Q: What is the target, and where is its binding site?

A: It is a BLUF domain-containing protein from Comamonadaceae. The site is a mostly helical surface mixing nonpolar residues, polar residues and arginines.

Q: The target sequence is: MPPLREVLYISLLATDQSTTVVGQIVTLARARNLRDGITGLLVFDGMRFCQHLEGPPAAVQALLARLEADPRHVALRVLYDGVLAQRRYQRFEMGLAEVDVHEDLVDVDALDGRAALEYFIALRSRFDISG

The starting minibinder, 78 residues long, is: SVRRYVGSVIQVLIDLGFSDALEASVKDFDEKGLFEKYKDAPEDDFLVEFLEHMFNFFAENLSEKEFARFIKEILKLN

Structure prediction before any mutation:
């Protein structure tokens, strides 16, 4: 089996963008990720995007390039990038973090590498996930 | 599959009563030569482009309230 790549990134919704744009971004991302074999979890807390994603290395690279080119968000930072032997997610999932959990994503941004990844994974149960 | 997901999105549009807007978006896709442009593309690539065009068309042609209703229902899909 070819190895998978997993990435955790964080970014901010650009200040001139409405929350309706977030829905559009997510719904198109679902189609692209189904096409490209990408699974994971995207969380949005009203300000920040935080995404843990996994898939074929080339597909992950192409997704990251699209994210960096997309002006609807800014300050994109990759917190973790590594090789993965088997998937952690069955599908691409999206969660909305309520106001009470927005500081959790600030806390993720303050961590490095594997610590950030482990903290984000532990937070999954606190997100209002629809998908 | 991408085909199933796009089909579900289309069904949401029909259920919300936006069939005329859907038809208009398909006509716009055709008028812009996009069926011809993607005629030899893999199906999943075509479907992603079709969906992107449709969302952009709706953002410009549905009211803000209608578009928000559509997006809200789409986010419920699995």

How are its variants judged?

A: The complexes are computed models, and every binding outcome is a prediction from them, not a measurement. Each design is built on and compared with the best so far, the working design.

Q: What does p.Leu75Asp do to the binder?

A: Leu75, in helix 5, rests against target Gly23 and Val26, and its backbone hydrogen-bonds to Arg30. The substitution is predicted to weaken binding and is dropped. No reliable pose emerges, but a carboxylate probably suits this nonpolar patch poorly.

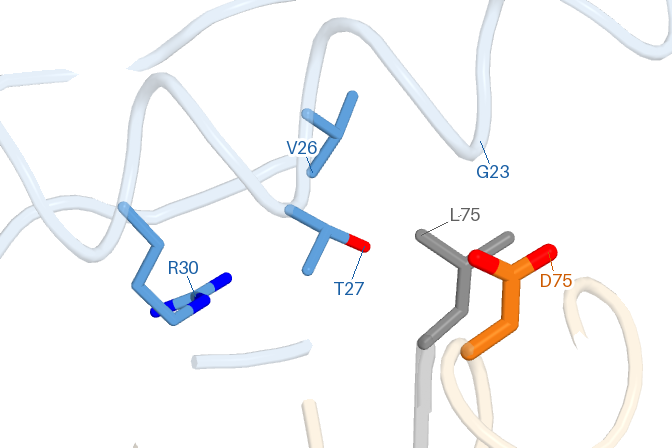
The p.Leu75Asp site, with the old side chain gray, the new one orange, and target Gly23, Val26, Thr27 and Arg30 blue. Each close-up shows one of several predicted models, with close polar atoms joined by dashes; the text follows the consensus of the predictions, so the two can differ.

Q: What about p.Phe55Ser?

A: Phe55, in helix 4, lies against target Gln24, Thr27 and Leu28. This design is predicted to bind far more tightly and becomes the working design. Serine hydrogen-bonds to Gln24, and binder Leu51 now reaches Thr27, suggesting that the bulky ring keeps the helix from settling.

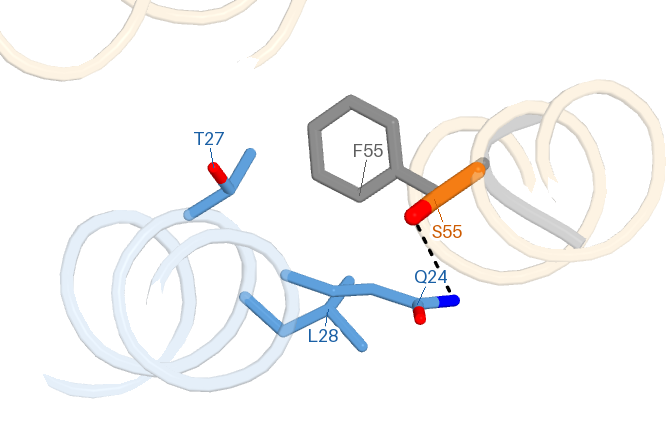
The p.Phe55Ser site with target Gln24, Thr27 and Leu28.

Q: And p.Ile74Ala?

A: Ile74 contacts target Thr27 and makes a backbone hydrogen bond to Arg30. Alanine is predicted to be advantageous and is kept. It only grazes those residues, and binder Leu51 loses Thr27, so the contacts do not explain the gain.

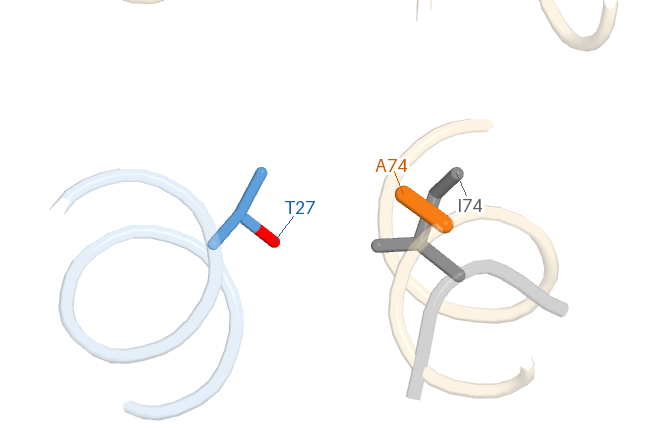
The p.Ile74Ala site with target Thr27.

Q: How does p.Leu51Phe/p.Glu52Ile fare?

A: Both original residues touch target Leu28, and Glu52 forms a salt bridge with target Arg32. The pair is predicted to be damaging and is discarded. Phe51 spans target Thr27, Leu28 and Ala31, while Ile52 meets Arg32 without pairing its charge. The lost bridge may be responsible, though the two effects are not separated.

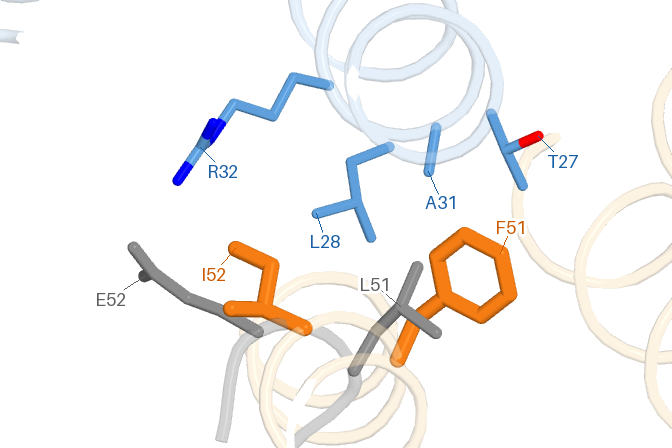
The p.Leu51Phe/p.Glu52Ile sites with target Thr27, Leu28, Ala31 and Arg32.

Q: What happens with p.Ala68Leu?

A: Ala68, in helix 5, scarcely reaches target Thr20. Predicted binding is about the same, so alanine stays. Leucine settles against Thr20 while binder Phe67 and Ile71 lose it, apparently an even trade.

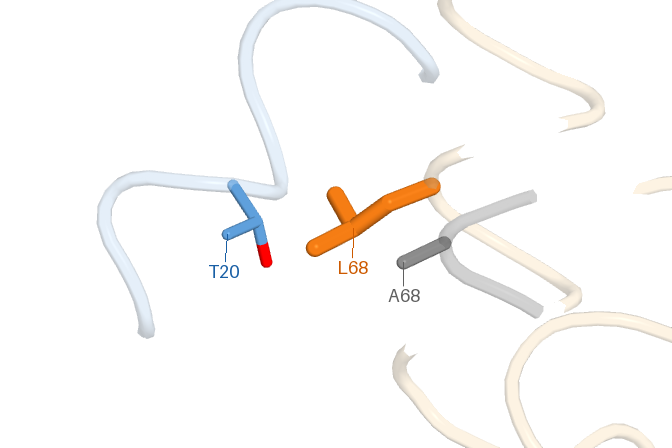
The p.Ala68Leu site with target Thr20.

Q: And p.Glu52Trp?

A: Glu52 lies on target Leu28 and pairs with Arg32. Tryptophan is predicted to weaken binding and is not kept. It touches both residues, while binder Leu75 gains target Leu96 and binder Ile71 loses target Thr20. Extra packing seems a poor substitute for the salt bridge.

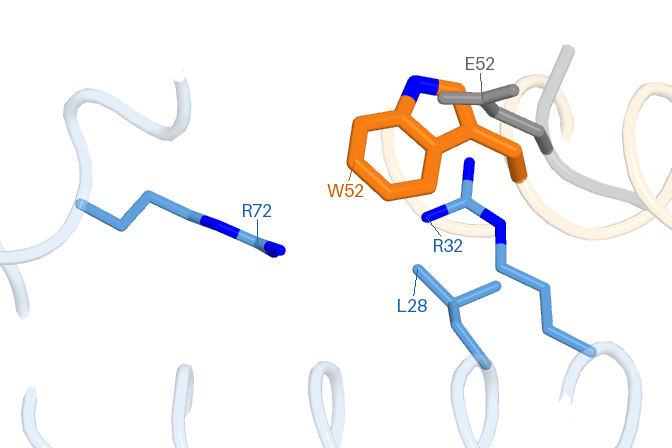
The p.Glu52Trp site with target Leu28, Arg32 and Arg72.

Q: What about p.Glu52Lys?

A: This reverses the charge paired with target Arg32. The design is predicted to bind more weakly, so glutamate stays. Lysine still touches target Leu28, and binder Ala74 gains a backbone hydrogen bond to target Arg30, but the positive charge probably repels Arg32.

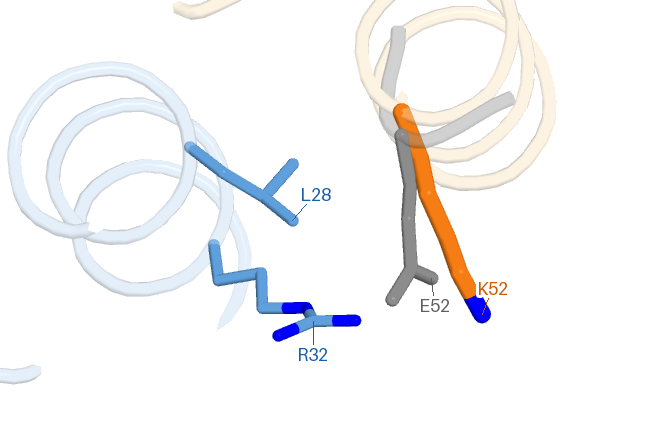
The p.Glu52Lys site with target Leu28 and Arg32.

Q: How does p.Ala59Arg fare?

A: Ala59, in helix 4, just brushes target Gln24. Arginine is predicted to be tolerated, without benefit, and is left out. It hydrogen-bonds to Gln24 but approaches target Arg72, so attraction and repulsion may cancel.

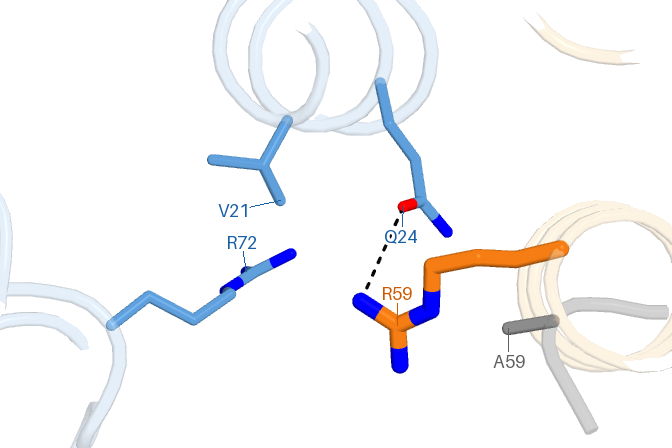
The p.Ala59Arg site with target Val21, Gln24 and Arg72.

Q: What does p.Ser25Phe/p.Ser55Leu do?

A: Ser25, in helix 2, has no lasting target contact, while Ser55 hydrogen-bonds to target Gln24. Together the substitutions are predicted to strengthen binding, and both join the working design. Phe25 also stays off the interface, whereas Leu55 covers target Gln24, Thr27 and Leu28. Leucine may restore packing without phenylalanine's bulk, but neither substitution can be credited alone.

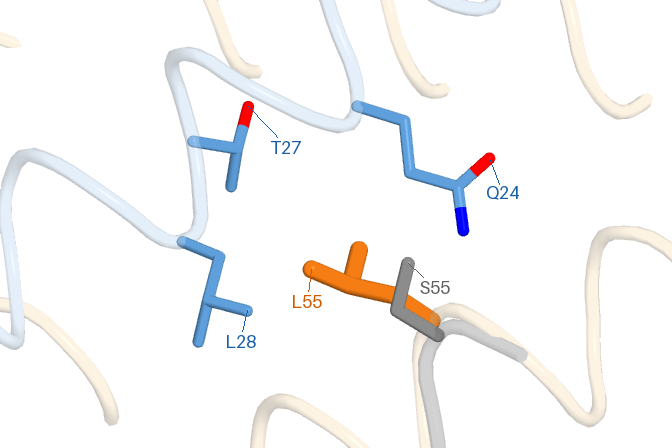
The p.Ser55Leu site with target Gln24, Thr27 and Leu28.

Q: And p.Leu51Lys/p.Glu52Leu?

A: Leu51 and Glu52 share target Leu28, with Glu52 also bridging to Arg32. This pair is predicted to be highly damaging and is rejected. The pose is uncertain, but adding charge beside Leu28 while removing Arg32's partner is a plausible cause.

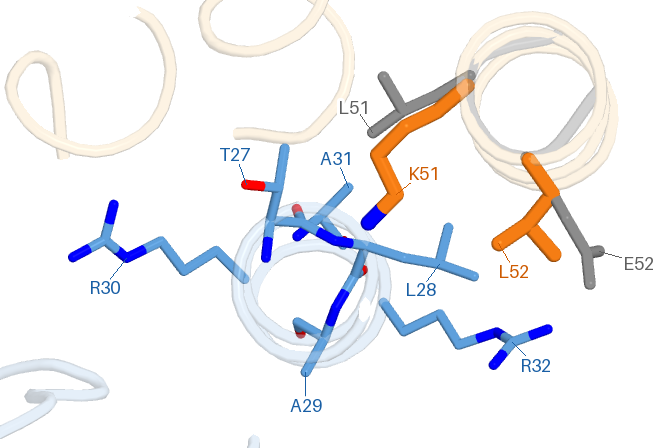
The p.Leu51Lys/p.Glu52Leu variant laid onto the working design's pose, with target residues Thr27 through Arg32.

Q: What about p.Ala59His?

A: Ala59 has only its glancing contact with target Gln24. Predicted binding hardly changes, and alanine remains. Histidine, like arginine, hydrogen-bonds to Gln24, so that bond may be worth little more than one to water.

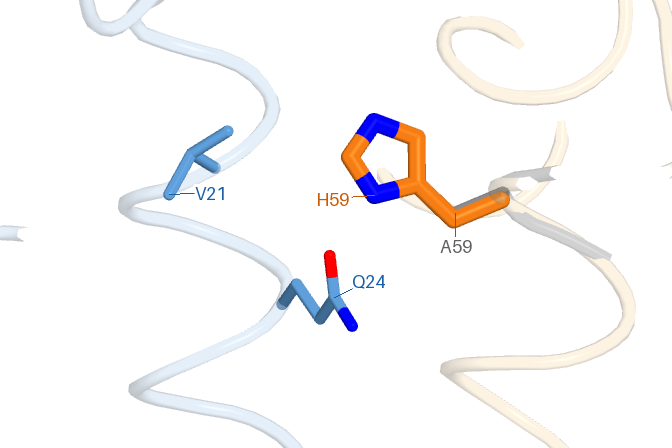
The p.Ala59His site with target Val21 and Gln24.

Q: What happens with p.Phe58Leu/p.Asn78Gln?

A: Phe58, in helix 4, lacks a stable target contact, and the terminal Asn78 skims target Arg30, Arg91 and Gly131. The pair is predicted to be neutral and is not adopted. Leu58 stays off the interface, Gln78 skims Arg91 and Gly131, and binder Val9 picks up target Thr27. Both substituted positions appear peripheral.

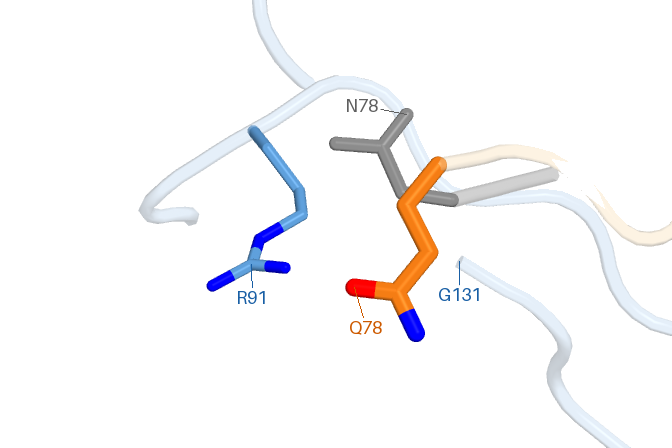
The p.Asn78Gln site with target Arg91 and Gly131.

Q: How does p.Val48Asp fare?

A: Val48, in helix 4, nestles against target Ala31, Arg32 and Arg35. Aspartate is predicted to weaken binding greatly, so valine stays. Asp48 forms salt bridges with both arginines but loses Ala31. Binder Phe67 and Ile71 also lose target Thr20, while binder Leu75 gains target Leu96. Stripping water from a carboxylate here probably costs more than the bridges repay.

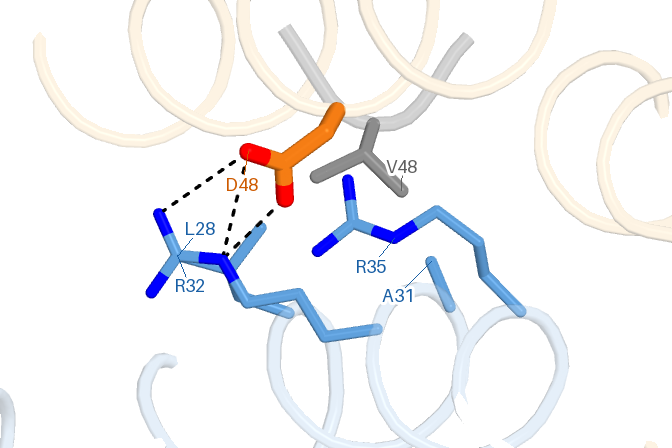
The p.Val48Asp site with target Leu28, Ala31, Arg32 and Arg35.

Q: And p.Ala21Val?

A: Ala21, in helix 2, does not engage the target consistently. Valine is predicted to leave binding much the same and is not retained. It makes no regular contact either, which probably explains the result.

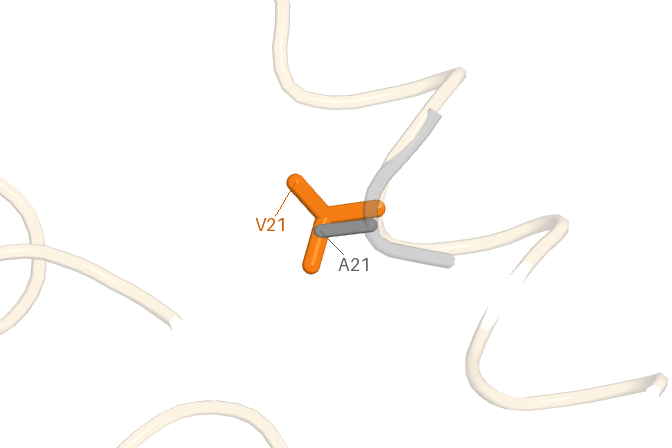
The p.Ala21Val site, with no target residue near enough to draw.

Q: What does p.Ile71Gln/p.Leu75Asp do?

A: In helix 5, Ile71 covers target Thr20, Gly23 and Gln24, while Leu75 covers Gly23 and Val26 and bonds through its backbone to Arg30. The design is predicted to bind far more weakly and is discarded. Gln71 touches Gly23 and hydrogen-bonds to target Thr27 and the backbone of Gly23 and Gln24. Asp75 keeps only the Arg30 bond, and binder Phe67 loses Thr20. Polar bonds apparently cannot replace this nonpolar packing, though the share due to Gln71 is unclear.

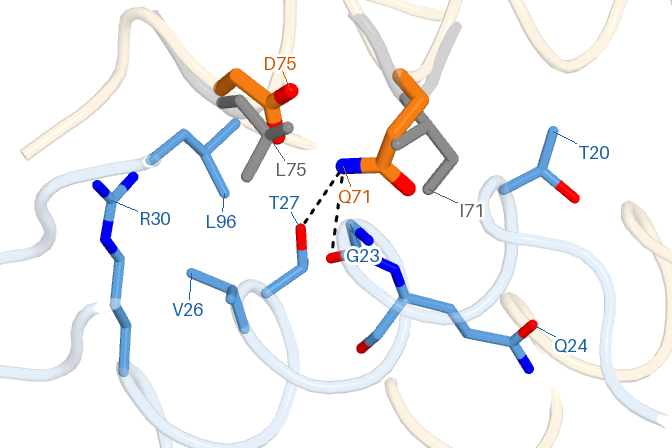
The p.Ile71Gln/p.Leu75Asp sites with target Thr20, Gly23, Gln24, Val26, Thr27 and Arg30.

Q: What about p.Tyr38Gln/p.Phe46Leu?

A: Neither Tyr38, in helix 3, nor Phe46, in helix 4, holds a target contact. The pair is predicted to be tolerated with no gain, so the working design stands. The new residues also stay off the interface, and a contact gained between binder Val9 and target Thr27 seems to add little.

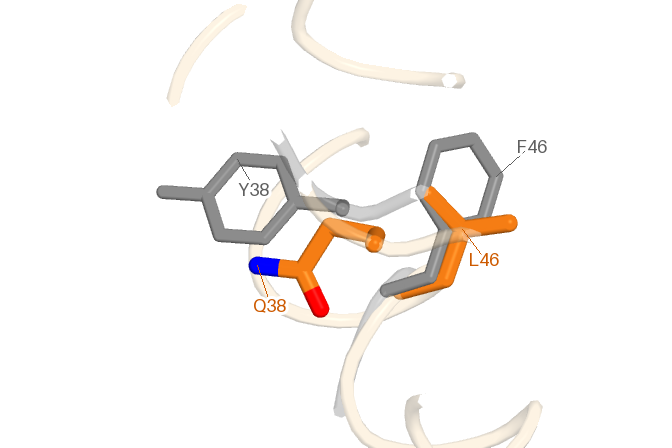
The p.Tyr38Gln/p.Phe46Leu sites, with no target residue near enough to draw.

Q: Which design is best overall?

A: The one carrying p.Ser25Phe/p.Phe55Leu/p.Ile74Ala is predicted to bind far more tightly than the start, with a confidently modeled interface. Its sequence is: SVRRYVGSVIQVLIDLGFSDALEAFVKDFDEKGLFEKYKDAPEDDFLVEFLEHMLNFFAENLSEKEFARFIKEALKLN

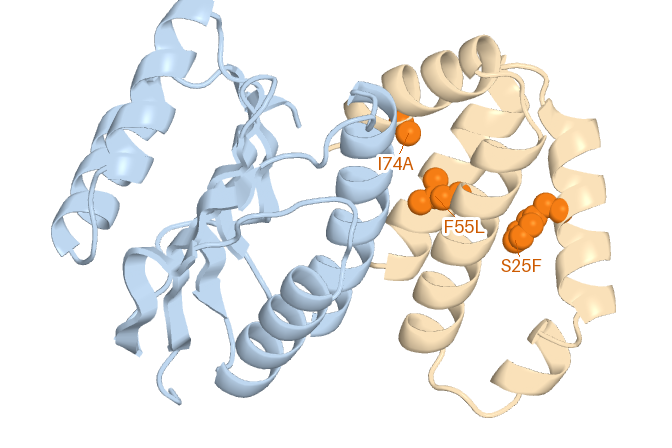
The whole complex, with the target pale blue, the binder pale orange and the side chains that differ from the start as orange spheres.

Q: What does this target want from a binder?

A: The predictions favor nonpolar side chains along binder helices 4 and 5: Val48 against target Ala31, Leu51 against Leu28, and Ile71 and Leu75 around Gly23. They also favor glutamate at binder position 52 to pair with target Arg32, something smaller than phenylalanine at 55, and alanine over isoleucine at 74. Binder Val2, Tyr5, Asp44, Asp45, Asn56, Phe67 and Leu77 complete the modeled interface, though their preferences are untested.

The predictions argue against aspartate at 48 or 75, even where it forms new salt bridges, and against giving up the negative charge at 52. Extra contacts from 59 or 68 are expected to add little.